Mutating an antibody Fv against 6-carboxy-5,6,7,8-tetrahydropterin synthase

The target was a bacterial 6-carboxy-5,6,7,8-tetrahydropterin synthase: MFRVTVTKSFSAAHALKIGGKCEDLHGHNFKVDVTVEGRKLSPEGLLIDFRDLKKWTVEVLDELDHKYLNELAPFSGDCATSERVARFIFESLAARMKGHAARIAEVTVWESDNARVSYTGETR

The starting Fv, with heavy (HC) and light (LC) chains each numbered sequentially: VH: EVKLEESGGGLVQPGRSMKLSCVASGFIFSLYGMNWVRQSPEKGLEWIAQITAAFLGSETYYSDSVKGRFTISRDDSKSSVYLQMKNLRSEDMGIYYCTWPGSPFKNWGQGTSVTVSS VL: DVVMTQTPLSLPVSLGDQASISCRSSQSVLLAKGFNLLHWYLQKPGQSPKLLIHRASNRESGVPDRFSGSGSGTDFTLKISRVEAEDLGVYFCSQSLQKPPTFGGGTKLELK

Here is the predicted structure of the unmutated complex.
Amino acid sequence: MFRVTVTKSFSAAHALKIGGKCEDLHGHNFKVDVTVEGRKLSPEGLLIDFRDLKKWTVEVLDELDHKYLNELAPFSGDCATSERVARFIFESLAARMKGHAARIAEVTVWESDNARVSYTGETR
Amino acid sequence: EVKLEESGGGLVQPGRSMKLSCVASGFIFSLYGMNWVRQSPEKGLEWIAQITAAFLGSETYYSDSVKGRFTISRDDSKSSVYLQMKNLRSEDMGIYYCTWPGSPFKNWGQGTSVTVSS
Amino acid sequence: DVVMTQTPLSLPVSLGDQASISCRSSQSVLLAKGFNLLHWYLQKPGQSPKLLIHRASNRESGVPDRFSGSGSGTDFTLKISRVEAEDLGVYFCSQSLQKPPTFGGGTKLELK
Repeated sequence: MFRVTVTKSFSAAHALKIGGKCEDLHGHNFKVDVTVEGRKLSPEGLLIDFRDLKKWTVEVLDELDHKYLNELAPFSGDCATSERVARFIFESLAARMKGHAARIAEVTVWESDNARVSYTGETR
Repeated sequence: EVKLEESGGGLVQPGRSMKLSCVASGFIFSLYGMNWVRQSPEKGLEWIAQITAAFLGSETYYSDSVKGRFTISRDDSKSSVYLQMKNLRSEDMGIYYCTWPGSPFKNWGQGTSVTVSS
Repeated sequence: DVVMTQTPLSLPVSLGDQASISCRSSQSVLLAKGFNLLHWYLQKPGQSPKLLIHRASNRESGVPDRFSGSGSGTDFTLKISRVEAEDLGVYFCSQSLQKPPTFGGGTKLELK
């Protein structure tokens, strides 16, 4: 099983729930690790073309970059927690990769050097 | 290029039912929530209902004016959102829009007209 | 619900005039410093509403710079520096801080 990880970042603001309401506005530089896995390599010996994976990752993160996340449609005016952000990135990349031999294994979103959340998909 | 197309409006008698549809394209529909907003001469623009994305549980929310009478639903395989309207009243008359990507309401369909005639 | 009050209800202009539209909310729509969840839409005749300005002052892509928004808290203004024919229609403000989101009653920008 091979795994390929790319790392990109974006900057955004989100408000978190306090007492059931989204009240505290936070700005972050979010670091995002995207991991793809699979067993099958291309004739060139690659699990996936880094340029494609980086391109797709940038496209997804551009939707979030320099935004107030809570107002974006994926979050529907609810609190855009790092857990929900990680799920959105995961599902967006999975949809872009339909038909590819490799698959998204994990998305990790870092709010700071010391705090991260990871999403690996539904257990089912 | 985002496209939203409402349909299913028309003339309906008070107390009857009607189902509106909105077909979306130009984005990955299943990743986004959808809303219905109506426009009437009496109340102007009014948010009616929301359904969240599937990965957020497809949760539904309603304005008090329609709660208990209207049901929003989605079919991601058809990139469609629906509004089932029951027990229609004259104050439900207006143009109904589906919107994407939610709040603020950035993309709007052309609207479908609902006339409630006694 | 947050009540959004627009003035004037009708604003007759000549092409090239400056136009100014007011929106007042019954409660503050300020989430945090600089983040007012107030938005402006234009509905041209026979069309659906189109978002012009989000969060009080941020023009949407493709919106000419003759449109500007200002204000904070409960009092907001949309200005058009030089009205063109394509600017005619009904302008709505809306808030998205409190559920449900609510809209103003509209201001019709029309020729004298």

All structures and effects here are computed predictions, unconfirmed by experiment.

Step 1 tried HC Y32R + F55Y + P101R, and predicted binding deteriorated. In the parent, the best design so far, Y32 (CDR-H1) hydrogen-bonded to target E63 and lay against A73, P74 and F88. HC F55 (CDR-H2) rested on target R87 and F88, and HC P101 (CDR-H3) on target A73. The variant could not be placed reliably, but two long, charged arginines may have suited this largely nonpolar patch poorly.

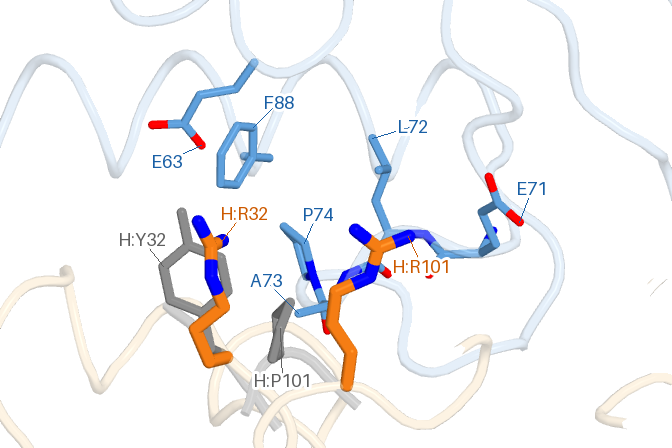
HC Y32R and P101R laid onto the parent's pose near target E63, A73, P74 and F88, with old side chains gray, new ones orange and target residues blue. Throughout, dashed lines are the polar contacts of just the one model drawn; a bond that most other predictions lack is treated as absent in the text.

When HC L31W + LC F35L was introduced in step 2, modelled binding was weakened. HC L31 (CDR-H1) had fitted against target helix residues F88, E91 and S92, and LC F35 (CDR-L1) against target L25 and Y68. With no dependable pose, crowding by tryptophan and loss of the phenyl ring both remained possible causes.

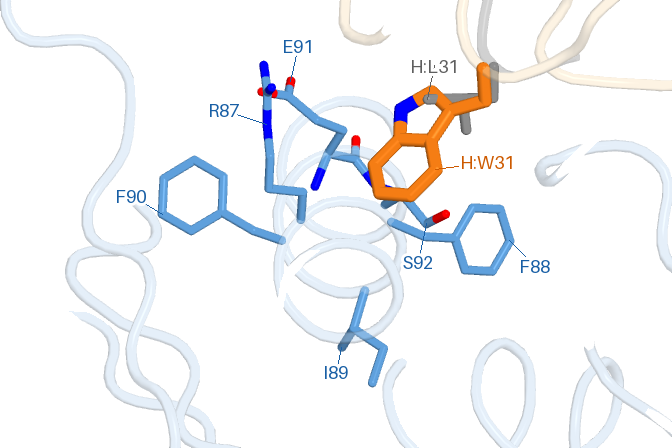
HC L31W laid onto the parent's pose near target F88, E91 and S92.

Once HC I28P + Y32H was made in step 3, the Fv was expected to grip more loosely than the parent. Its placement was uncertain. In CDR-H1, I28 had touched target A95. Proline restricts the backbone, and histidine may have been too short to reach target E63 as tyrosine had.

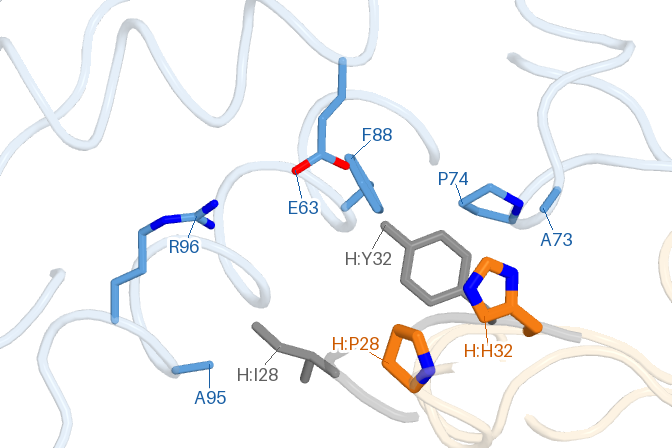
HC Y32H and I28P with target E63, A73, P74, F88 and A95.

Against the parent, LC L97R in step 4 was predicted to give a better binder. The leucine, in CDR-L3, had made no lasting contact, whereas arginine lay against target E23 and formed a salt bridge with it. Its length and positive charge apparently put an idle position to use. The mutation was carried forward.

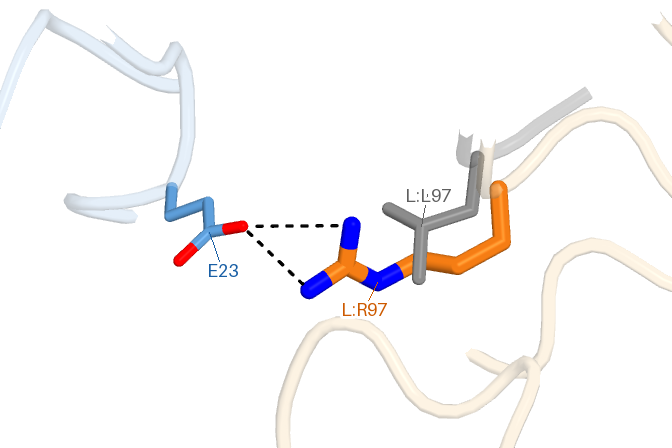
LC L97R with target E23.

For HC I28W + LC F35V in step 5, the takeaway was a sharp deterioration in predicted binding. No trustworthy pose emerged. HC I28 had only grazed target A95 and R96, so tryptophan added bulk at the margin, while the small valine probably could not cover target L25 and Y68 as LC F35 had.

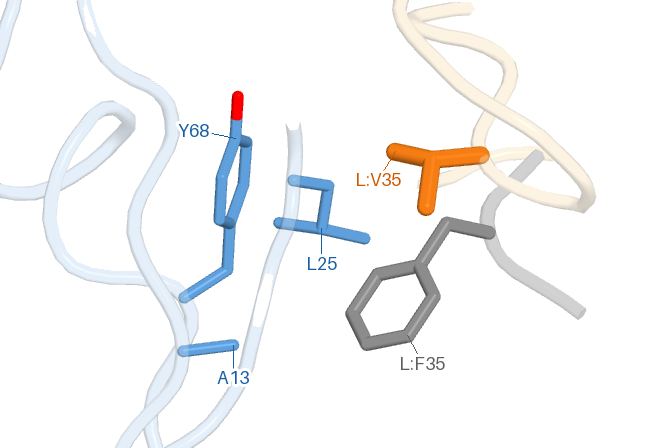
LC F35V with target L25 and Y68.

When step 6 introduced LC F35I + R97L, computed binding was greatly weakened. The pose became unreliable. Restoring leucine removed the charge that paired with target E23, but the starting design had held its pose with that leucine. This suggested that branched isoleucine was also a poor fit against target L25 and Y68.

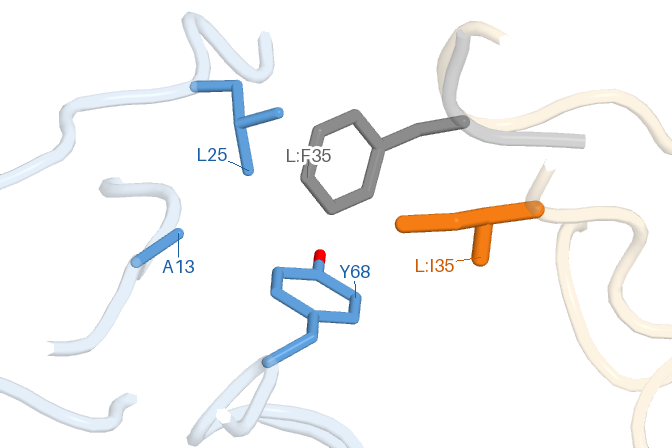
LC F35I with target L25 and Y68.

With HC F55L made in step 7, the Fv was predicted to hold the target far more loosely. The phenyl ring had sat among target P74, R87 and F88, while its backbone hydrogen-bonded to R87. The leucine variant had no convincing placement. This lone mutation suggested that hydrophobicity was insufficient without a broad, flat ring.

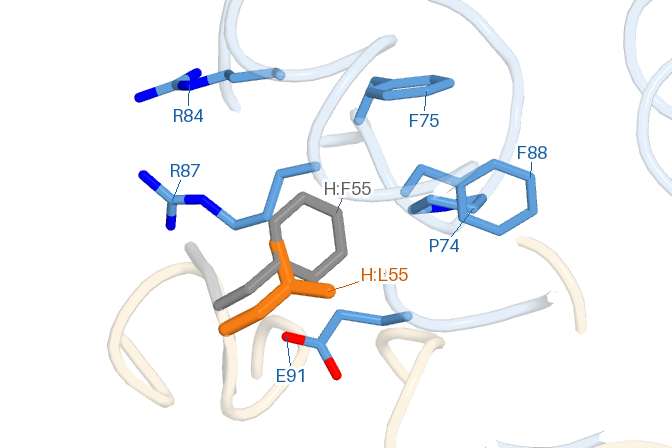
HC F55L with target P74, R87 and F88.

Step 8, HC F55W + S103G, left the Fv a better predicted binder than the parent. Tryptophan kept target P74, R87 and F88 and also reached F75 and R84, although the backbone hydrogen bond was no longer seen. HC position 103 (CDR-H3) only brushed target E71 before and after. Elsewhere, HC I28 settled against target R96 and HC P101 against target L72. The larger ring was a plausible cause, but was not tested alone. Both mutations were kept.

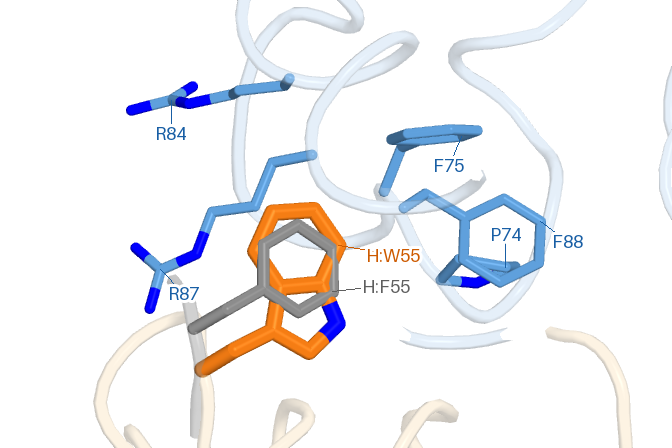
HC F55W with target P74, F75, R84, R87 and F88.

The result for HC W55I in step 9 was a steep fall in predicted binding. The variant could not be positioned with confidence. Isoleucine, like leucine before it, presumably could not span the target surface from P74 and F75 to R84, R87 and F88, where an aromatic face can meet both rings and arginines.

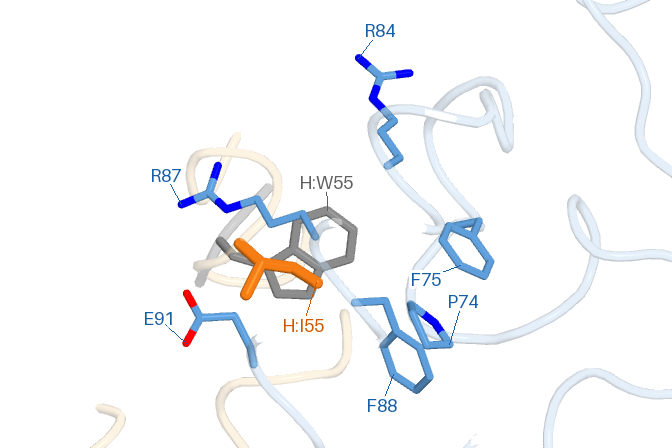
HC W55I with target P74, F75, R84, R87 and F88.

When HC A54R + LC F35M was introduced in step 10, modelled binding improved. HC position 54 (CDR-H2) made no stable contact before or after, and methionine met target L25 and Y68 just as phenylalanine had. HC G103 gained a backbone hydrogen bond to target E71, HC P101 traded target L72 for S76, and HC I28 left target R96. Flexible, unbranched methionine may have adapted where leucine, valine and isoleucine had not, but the contacts did not single out either mutation. Both entered the parent.

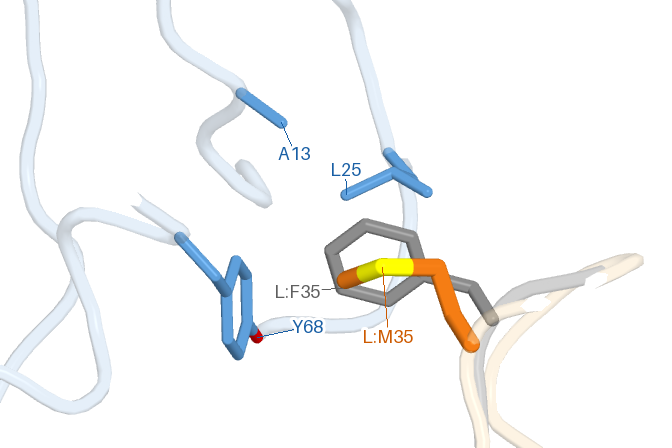
LC F35M with target L25 and Y68.

Once HC I28V + Y32L + LC R55G was made in step 11, the expected grip was far looser than the parent's. The pose was in doubt. Besides trimming the HC residue beside target A95, the set removed the HC Y32 hydroxyl that bonded to target E63 and the LC R55 (CDR-L2) charge that paired with target E71. Either polar loss could have been costly.

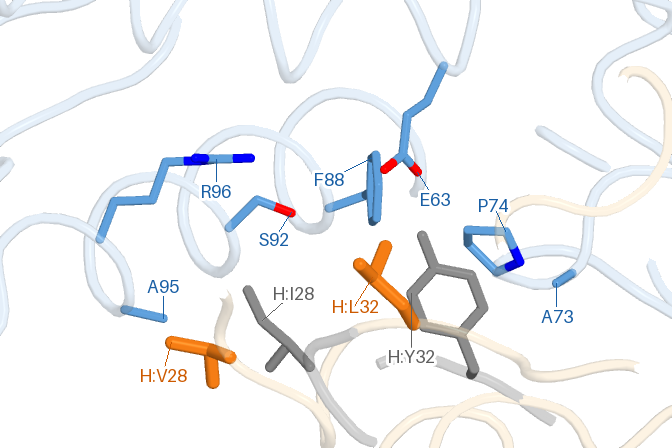
HC Y32L and I28V with target E63, A73, P74 and A95.

Against the parent, HC P101G + LC A56V in step 12 was predicted to leave binding about unchanged. Proline had rested on target A73 and S76, whereas glycine only skimmed E71 and A73. The backbone hydrogen bond to target E71 moved from HC G103 to G102, and LC position 56 (CDR-L2) had no persistent contact either way. The parent was retained.

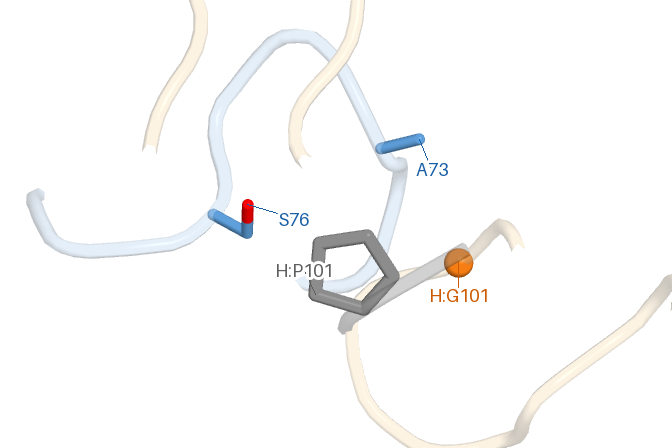
HC P101G with target A73 and S76.

For HC A53T + LC L31I in step 13, the prediction was a large loss of binding. HC position 53 (CDR-H2) grazed target P74 before and after. LC L31 (CDR-L1) had touched target E23 and Y68, but isoleucine kept only Y68. LC K33 gained target L25, while HC W55 lost target F75 and HC P101 lost target S76. Both new side chains branch close to the backbone and may have nudged their loops out of position.

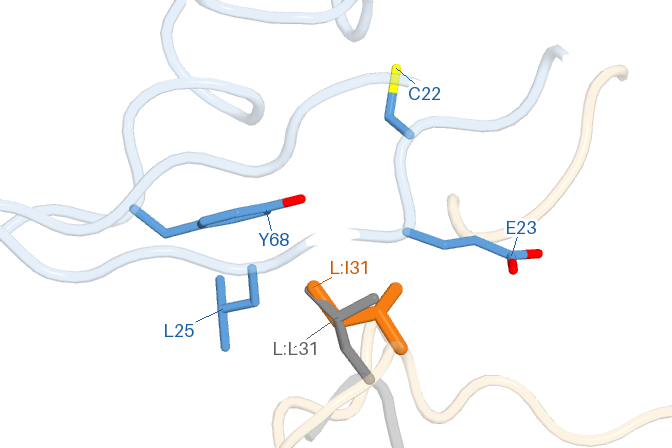
LC L31I with target E23 and Y68.

When HC I28M + L31S + W100S was introduced in step 14, computed binding was severely weakened. No credible pose remained. I28 had touched target A95, L31 the target helix at F88, E91 and S92, and W100 (CDR-H3) target A73. Replacing two large nonpolar side chains with serine probably stripped away useful surface, though the methionine's part was unknown.

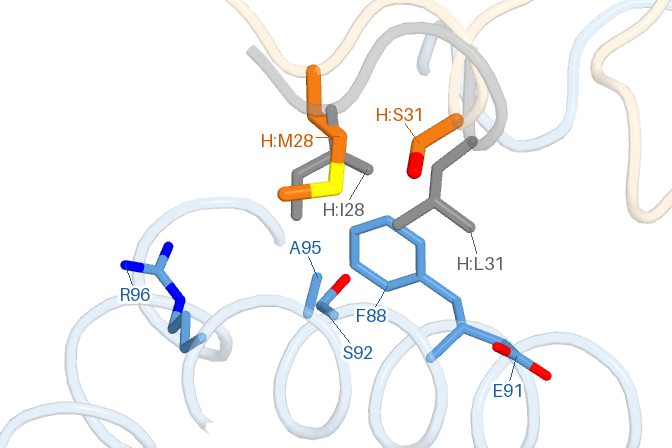
HC L31S and I28M with target F88, E91, S92 and A95.

With HC P101G made alone in step 15, the Fv was expected to grip about as tightly as the parent. Proline's contacts with target A73 and S76 faded to light touches on these and E71. HC Q50 came up against target S76, and the bond to target E71 again passed from HC G103 to G102. A more flexible loop may have compensated for the missing ring. The parent stayed.

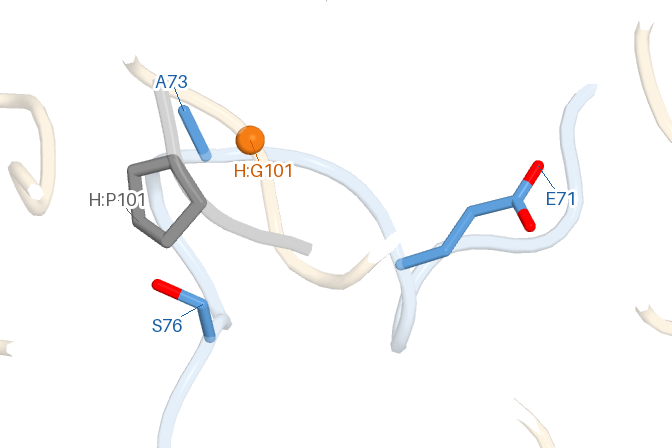
HC P101G with target E71, A73 and S76.

Step 16, HC F29L + P101G + LC P101V, was predicted to give a better binder than the parent. Neither HC position 29 (CDR-H1) nor LC position 101 (CDR-L3) held a contact before or after. HC G101 only skimmed target E71 and A73, and HC G102 took over the bond to E71. HC W55 gained target E91, while HC L31 lost target F88 and HC Q50 lost a hydrogen bond to target S76. Since HC P101G alone had been neutral, the gain probably involved one or both companions, perhaps through loop shape. All three were carried forward.

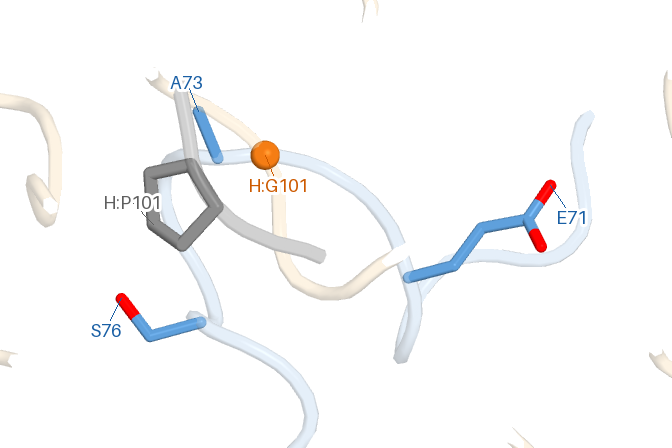
HC P101G with target E71, A73 and S76.

The takeaway for LC L31Q + R97G in step 17 was that predicted binding deteriorated. Glutamine hydrogen-bonded to the backbone of target C22 but gave up leucine's contacts with E23 and Y68, and glycine lost the salt bridge to target E23. The new bond apparently did not repay those losses, and the parent stood.

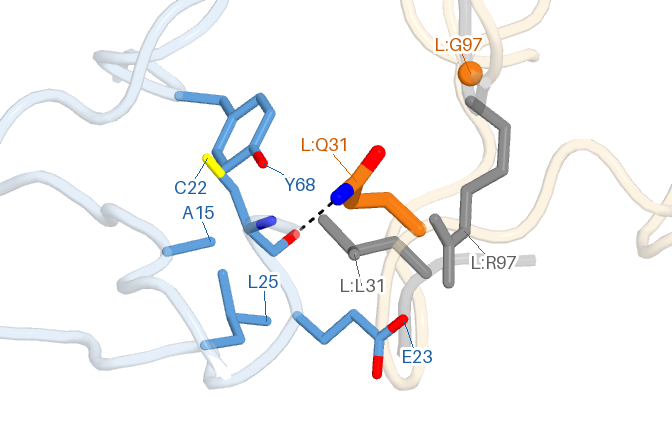
LC L31Q and R97G with target C22, E23 and Y68.

The best design came from step 16, with a confidently modelled interface and far better predicted binding than the start. It carried HC F29L + A54R + F55W + P101G + S103G and LC F35M + L97R + P101V.

Its sequence was: VH: EVKLEESGGGLVQPGRSMKLSCVASGFILSLYGMNWVRQSPEKGLEWIAQITARWLGSETYYSDSVKGRFTISRDDSKSSVYLQMKNLRSEDMGIYYCTWGGGPFKNWGQGTSVTVSS VL: DVVMTQTPLSLPVSLGDQASISCRSSQSVLLAKGMNLLHWYLQKPGQSPKLLIHRASNRESGVPDRFSGSGSGTDFTLKISRVEAEDLGVYFCSQSRQKPVTFGGGTKLELK

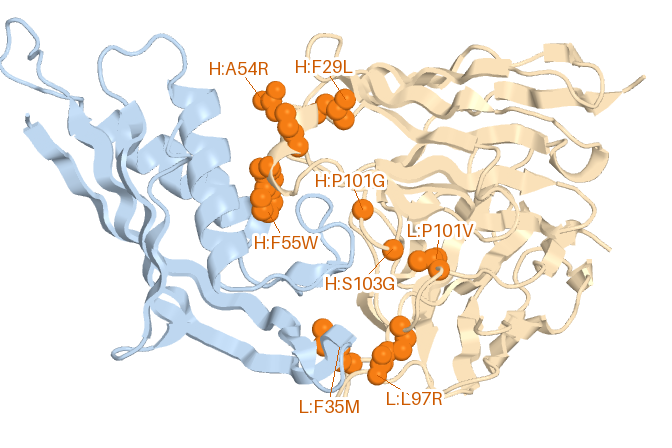
The final complex, with the target pale blue, the Fv pale orange and side chains that differ from the start as orange spheres.

Overall, the predictions favored a large aromatic at HC 55, with tryptophan spanning target P74, F75, R84, R87, F88 and E91, and arginine at LC 97, paired with target E23. These positions had the clearest evidence, from single mutations. The best design also met the target's other glutamates with polar partners, HC Y32 for E63 and LC R55 for E71, the latter joined by LC H54 and the HC G102 backbone. Nonpolar side chains covered much of the rest: LC L31, M35 and L37 around target Y68, HC L31 against the target helix, and HC W100 beside target A73. HC 101 accepted proline or glycine.

The predictions argued against leucine or isoleucine at HC 55. Less certainly, because these mutations came in combinations, they disfavored branched aliphatic residues at LC 35, replacing HC Y32 or either chain's L31, shrinking HC W100, and removing the arginines that faced target E23 and E71.